# Mutating a nanobody against a bacterial PilZ domain protein

The target was a PilZ domain-containing protein from bacteria.

Target sequence: MAETMDPHSIVVVSLHSPKERLWGELLDVSSAGVTLRGIDLGSFDHFVSEVLHPEGDRIGLPTLFFPMLRIERIALDEARGSVPSLAETFEKKVGRSLVDYLAQFA

Starting nanobody, numbered sequentially along the chain: QLQLVESGGGLVQAGGSLRLSCTASGSVAIMGWFRQGPGKEREFVASIYWDDGITYYADSVKGRFTISRDNAKNTLYLQMNSLKSEDTAVYYCAAIASGATLGKFAHWGKGTRVTVSS

This is the structural model for those sequences.
Amino acid sequence: MAETMDPHSIVVVSLHSPKERLWGELLDVSSAGVTLRGIDLGSFDHFVSEVLHPEGDRIGLPTLFFPMLRIERIALDEARGSVPSLAETFEKKVGRSLVDYLAQFA
Amino acid sequence: QLQLVESGGGLVQAGGSLRLSCTASGSVAIMGWFRQGPGKEREFVASIYWDDGITYYADSVKGRFTISRDNAKNTLYLQMNSLKSEDTAVYYCAAIASGATLGKFAHWGKGTRVTVSS
């Protein structure tokens, strides 16, 4: 089966003007833009740390919208060779799947 | 292992209504409906987070279709109103199982045919 970019897919969204890379759960793609439950890709380790060692209420991923004019590309969060995907890394470190974790914050 | 069984397809006149059902045999995080029309690729229709019931719809069905679920019966529904000929397709129930690592619909029913006549 060919991989598809359906809603709920875990993705990396590359933006321009300015350049940013966001990681998270894809919720919607329309002519107007992209809705993502996500964070800056560079904040992934911090997010894992907060999930493992919460200071208070458990955290989710914020819902973000990006106008289509800012979208450079959307890529699936996939393993590449020996490098696991970020969703796989989350599960290994946290002990829960990302999908199950995020479903509690919908 | 997770099994999905659809029902409720049939022939209906344009402007009519039809309700699809899908029973899941196991624990799911997200369920959804996809469809494949004649000579077309499979396309997303709607999805629902199983626990809190938050829904998402393809633009082509917004305002006409309603996805819902009954947690006690572990059953997904699609209420289709104001049907058009372009809604003619095989409709598939799909799920992201609880515990799935990827946000991927990896479990699929066999499909139920919906034909909308003019």

All structures and binding effects described here were computed, not measured.

## Step 1: I30A, Y49L, D52I and G103Y

Binder I30 and Y49 lay against target H8, and Y49 hydrogen-bonded to target H8, E25 and R37. Y49 also covered target A103 and A106, which binder D52 only grazed, while binder G103 shared a backbone hydrogen bond with target S9.

With I30A, Y49L, D52I and G103Y together, predicted affinity decreased sharply, and no reliable binding mode emerged. Leucine cannot make the tyrosine's hydrogen bonds, but any of the four mutations could have contributed.

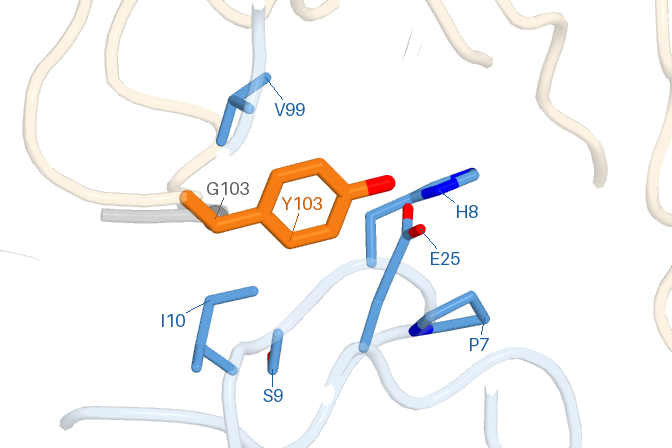
G103Y is laid onto the earlier pose near target H8, S9 and I10, with the old residue gray, the new one orange and the target blue. The close-ups each come from a single predicted structure, whose polar contacts are dashed; only those that persist from model to model count as bonds in the text.

## Step 2: I54T and K104R

I54T changed a binder residue resting on target A106, and K104R replaced a lysine salt-bridged to target E3. The pair was predicted to bind better and became the current lead. T54 kept the A106 contact, whereas R104 found no stable partner, suggesting that the smaller, more polar threonine supplied the gain.

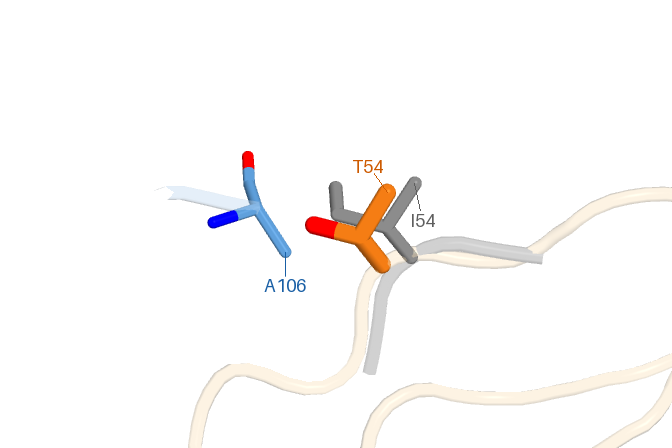
I54T is shown beside target A106.

## Step 3: R104Y

R104Y replaced the binder arginine, which had no lasting contact with the target. Predicted binding was greatly reduced, and the nanobody could not be placed with confidence. A bulky, neutral ring may suit the surroundings of acidic target E3 less than a flexible, positive side chain does.

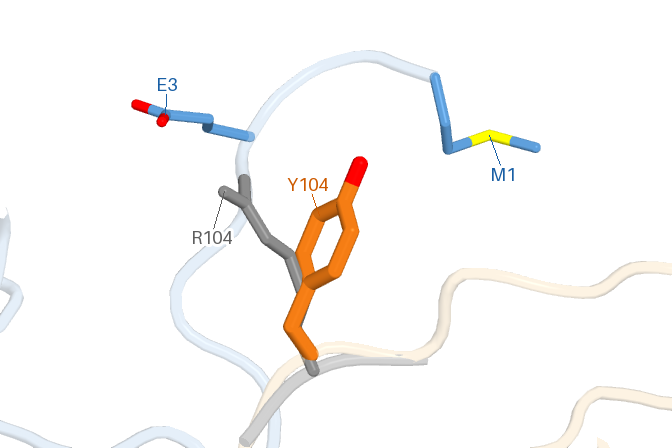
R104Y is laid onto the earlier pose near target M1 and E3.

## Step 4: R104K

R104K returned the same unpartnered arginine to lysine. Predicted binding was essentially unchanged, so the current lead kept R104. Lysine restored the salt bridge to target E3 without evident benefit. Because this variant differed from the start only by I54T, it pointed to that mutation as the source of the gain in step 2.

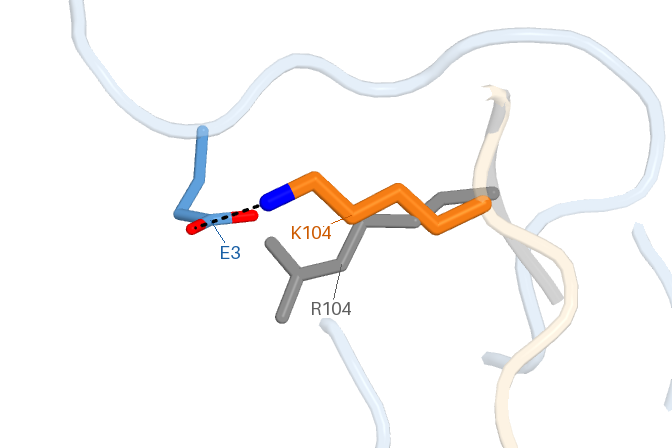
R104K is shown with target E3.

## Step 5: Y56W

Y56W enlarged a binder ring that lay against target H8 and L27. The variant was predicted to bind worse and was dropped. Tryptophan kept the L27 contact but lost H8, perhaps because the larger ring could not fit against both.

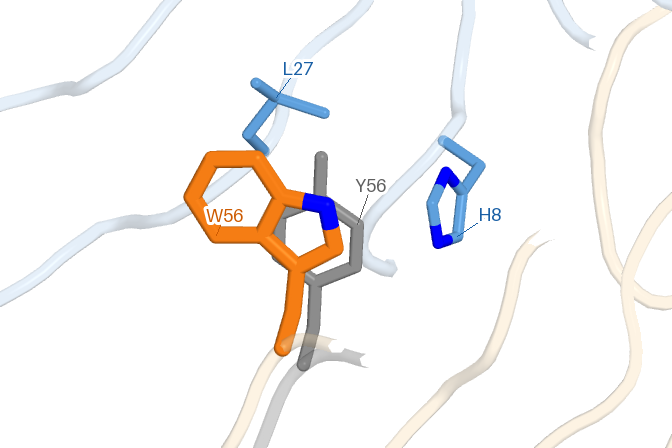
Y56W appears with target H8 and L27.

## Step 6: G103T

G103T added a side chain where the binder's backbone had hydrogen-bonded to that of target S9. Predicted affinity increased, and the mutation joined the current lead. Threonine gave up that bond and nestled against target H8, I10 and V99, a partly hydrophobic patch that probably suited its methyl group.

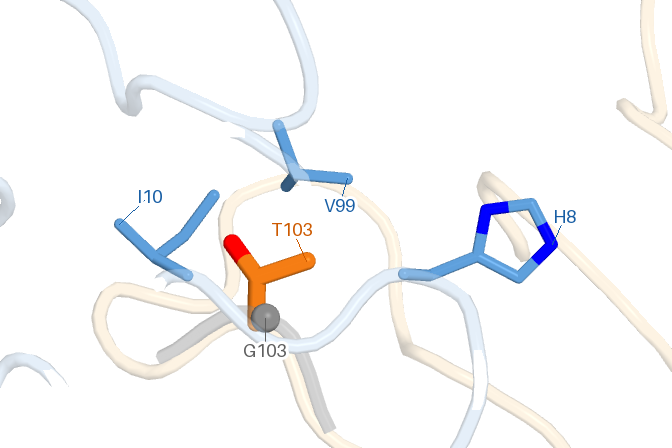
G103T is shown among target H8, I10 and V99.

## Step 7: T54L, Y56L, G99H and T103L

Binder T54 touched target A106, Y56 touched target H8 and L27, and T103 touched target H8, I10 and V99. The backbone of binder G99 hydrogen-bonded to target D100.

Combining T54L, Y56L, G99H and T103L greatly reduced predicted binding. The modelled complex was too uncertain to show which mutation was responsible.

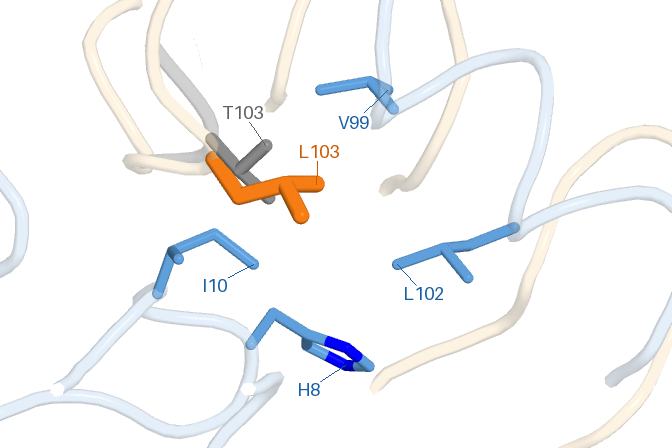
T103L appears with target H8, I10, V99 and L102.

## Step 8: A29R, I30L, Y49W and G99P

A29R altered a binder residue that skimmed target V99 and D100. I30L and Y49W changed two neighbors of target H8, with Y49 also bonded to target E25 and R37. G99P replaced the glycine bonded to target D100.

This design was predicted to bind far worse and had no dependable pose. Tryptophan lacks tyrosine's hydroxyl and proline lacks a backbone NH, so lost hydrogen bonds were a plausible cause, though no mutation was isolated.

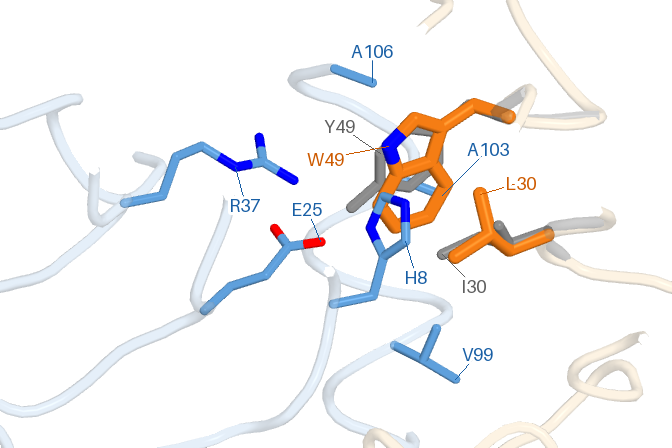
Y49W and I30L are laid onto the earlier pose near target H8, E25 and R37.

## Step 9: T54L

T54L alone replaced the binder threonine resting on target A106. Predicted affinity decreased steeply. Leucine still touched A106, and binder Y49 even gained a hydrogen bond to target H8, so the contacts did not explain the loss. Since threonine and isoleucine both fared better here, the position may prefer a β-branched side chain.

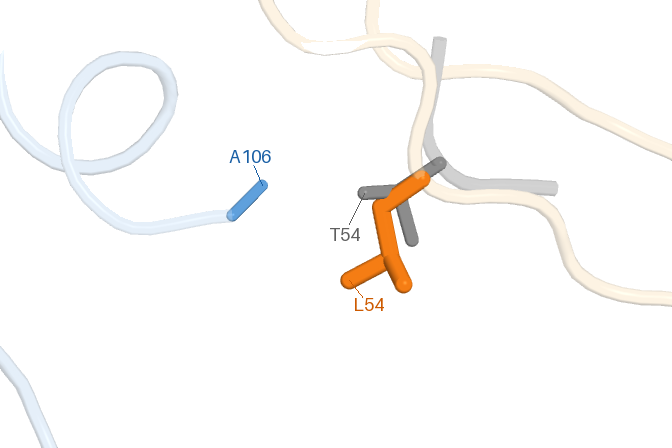
T54L is shown beside target A106.

## Step 10: I30L, D52E, G99Q and T101V

Binder I30, D52 and G99 contacted target H8, A106 and D100, respectively. Binder T101 leaned on target E88 and hydrogen-bonded to E91.

After I30L, D52E, G99Q and T101V, predicted binding was strongly reduced, with no trustworthy pose. Valine lacks the hydroxyl that could bond to E91, but its effect could not be separated from the others.

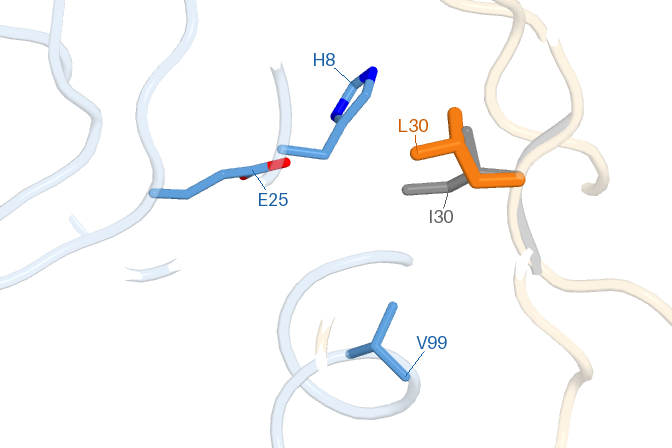
I30L is laid onto the earlier pose near target H8, E25 and V99.

## Step 11: S98R, A100S, L102N and T103G

S98R, A100S and L102N changed loosely engaged binder residues: S98 brushed target D100, A100 brushed target S97 and V99, and L102 had no regular partner. T103G removed the side chain lying against target H8, I10 and V99.

Predicted binding was improved, and all four entered the current lead. R98 settled against target D100, S100 made a backbone hydrogen bond to target S97, and N102 and G103 paired backbones with target I10 and S9. Binder I96 and T101 also gained contacts with target H8 and A87, respectively. The loop as a whole probably sat better, with no single mutation earning the credit.

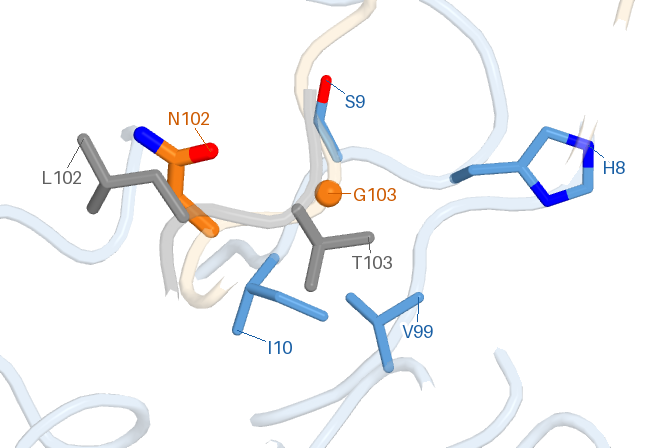
T103G and L102N appear with target H8, S9, I10 and V99.

## Step 12: I30E

I30E put a charge where the binder's isoleucine pressed against target H8. The variant was predicted to bind much worse, and its placement was uncertain. Burying a carboxylate at a nonpolar contact, near acidic target E25, was probably costly.

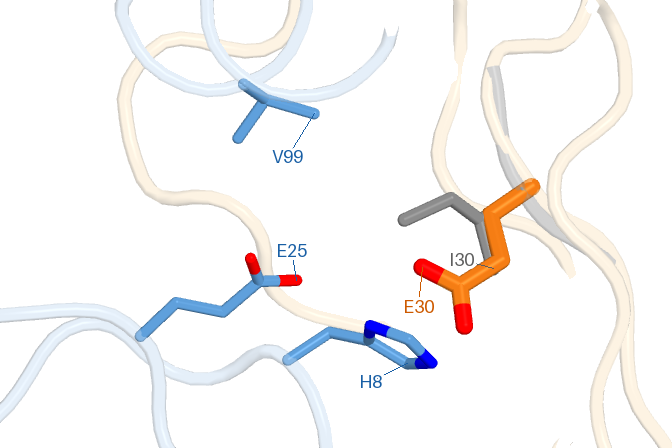
I30E is laid onto the earlier pose near target H8, E25 and V99.

## Step 13: G99R

G99R replaced the binder glycine whose backbone bonded to target D100. Predicted affinity stayed about level, and the current lead kept glycine.

R99 only grazed target E91 and S97. Binder R98 gained a salt bridge to D100 and a backbone bond to S97, but binder S100 lost its bond to S97, and T101 lost target A87 and E91. The gains and losses apparently cancelled.

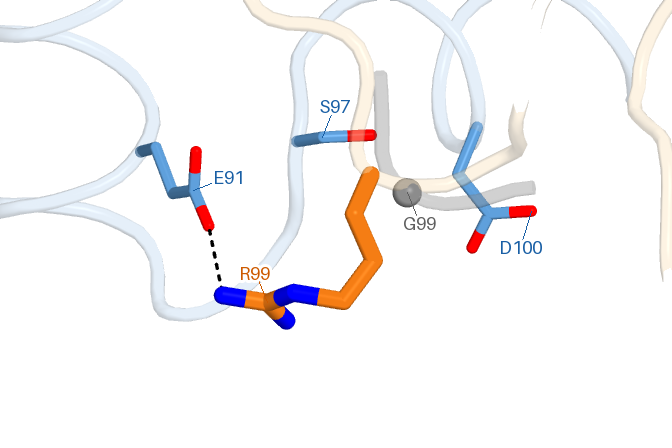
G99R is shown with target E91, S97 and D100.

## Step 14: T101H and G103T

T101H replaced a binder residue touching target A87, E88 and E91, while G103T again replaced the glycine paired with target S9. Predicted affinity decreased, and neither was kept.

H101 engaged only E91. T103 bonded to the backbone of target H8 and I10 and touched I10 and V99, but binder N102 lost its pairing with I10, and binder I96 shifted from H8 to V99. Threonine had helped in step 6, so the histidine or the altered loop around it may have made the difference.

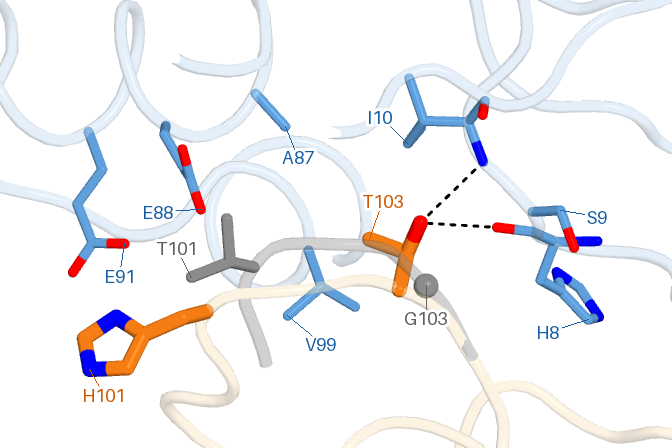
G103T and T101H appear with target H8, S9, I10, A87, E88 and E91.

## Step 15: S47Q

S47Q lengthened a binder side chain hydrogen-bonded to target H8. Predicted binding was severely reduced, leaving no credible pose. Glutamine can also form hydrogen bonds, but it was probably too long for the space beside H8.

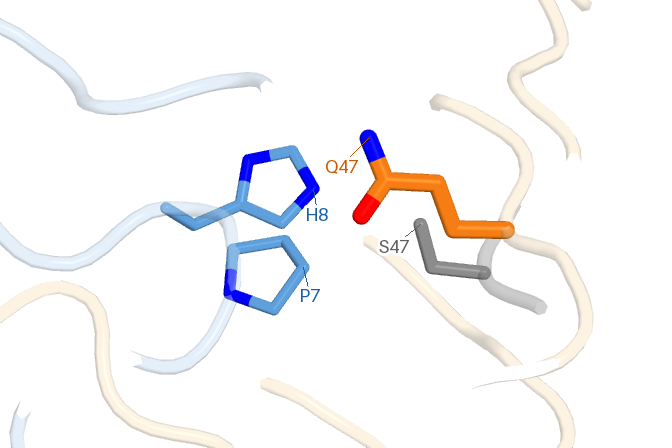
S47Q is laid onto the earlier pose near target P7 and H8.

## Step 16: G103S

G103S gave a small polar side chain to the binder residue paired with target S9. Predicted binding hardly moved, and glycine stayed. Serine bonded to the backbone of target H8 and touched I10 and V99. This was likely offset by binder S100, T101 and N102 losing their contacts with target S97, A87 and I10, respectively.

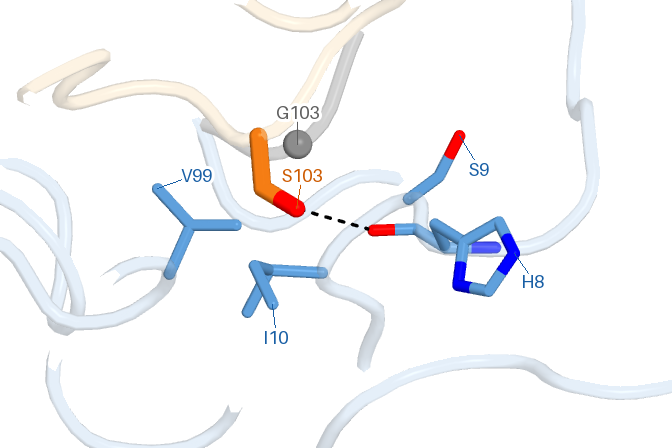
G103S is shown among target H8, S9, I10 and V99.

## Step 17: D52T

D52T replaced a binder aspartate that scarcely reached target A103 and A106. The variant was predicted to bind better and became the current lead. T52 rested on A106, binder T54 gained a hydrogen bond to the A106 backbone, and binder Y49 regained one to target H8. A neutral, methyl-bearing side chain probably suited the alanine at the end of the target chain better than a carboxylate did.

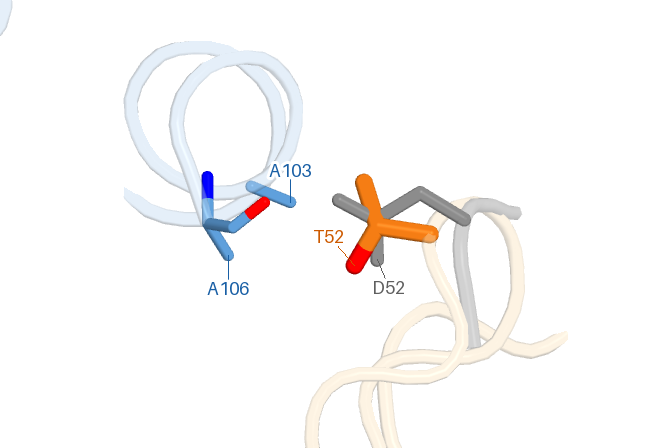
D52T appears beside target A103 and A106.

## The final design and what the target wants

The best design came from step 17 and carried D52T, I54T, S98R, A100S, L102N and K104R. It was predicted to bind far better than the start, with a confidently modelled interface in which binder R104 did form a salt bridge to target E3.

Final sequence: QLQLVESGGGLVQAGGSLRLSCTASGSVAIMGWFRQGPGKEREFVASIYWDTGTTYYADSVKGRFTISRDNAKNTLYLQMNSLKSEDTAVYYCAAIARGSTNGRFAHWGKGTRVTVSS

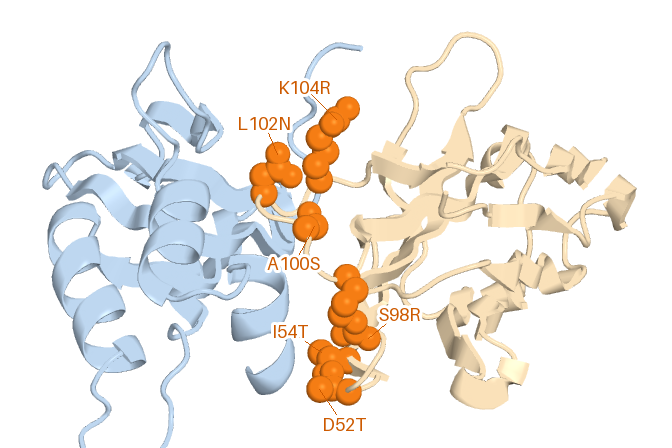
The final complex is shown with the target pale blue, the binder pale orange and the side chains that differ from the start as orange spheres.

The predictions favored a close fit around target H8, built from binder I30, S47, Y49, Y56, I96 and F105, with binder F34 and F44 covering target D6 and P7. Single mutations supported a nonpolar residue at 30, a small hydrogen-bonding one at 47 and tyrosine over tryptophan at 56. Y49 also bonded to target E25 and R37, though it was never mutated alone.

Beside target A106, the predictions favored threonine at binder positions 52 and 54. In the binder loop from 98 to 103, they favored a sequence that made backbone hydrogen bonds to target S9, I10, S97 and D100, with T101 reaching target E91. Position 99 tolerated arginine, 103 accepted small residues depending on its neighbors, and 104 took either lysine or arginine.

The changes to avoid, by these predictions, were a negative charge at binder position 30, a longer side chain at 47, leucine at 54, a larger ring at 56 and tyrosine at 104.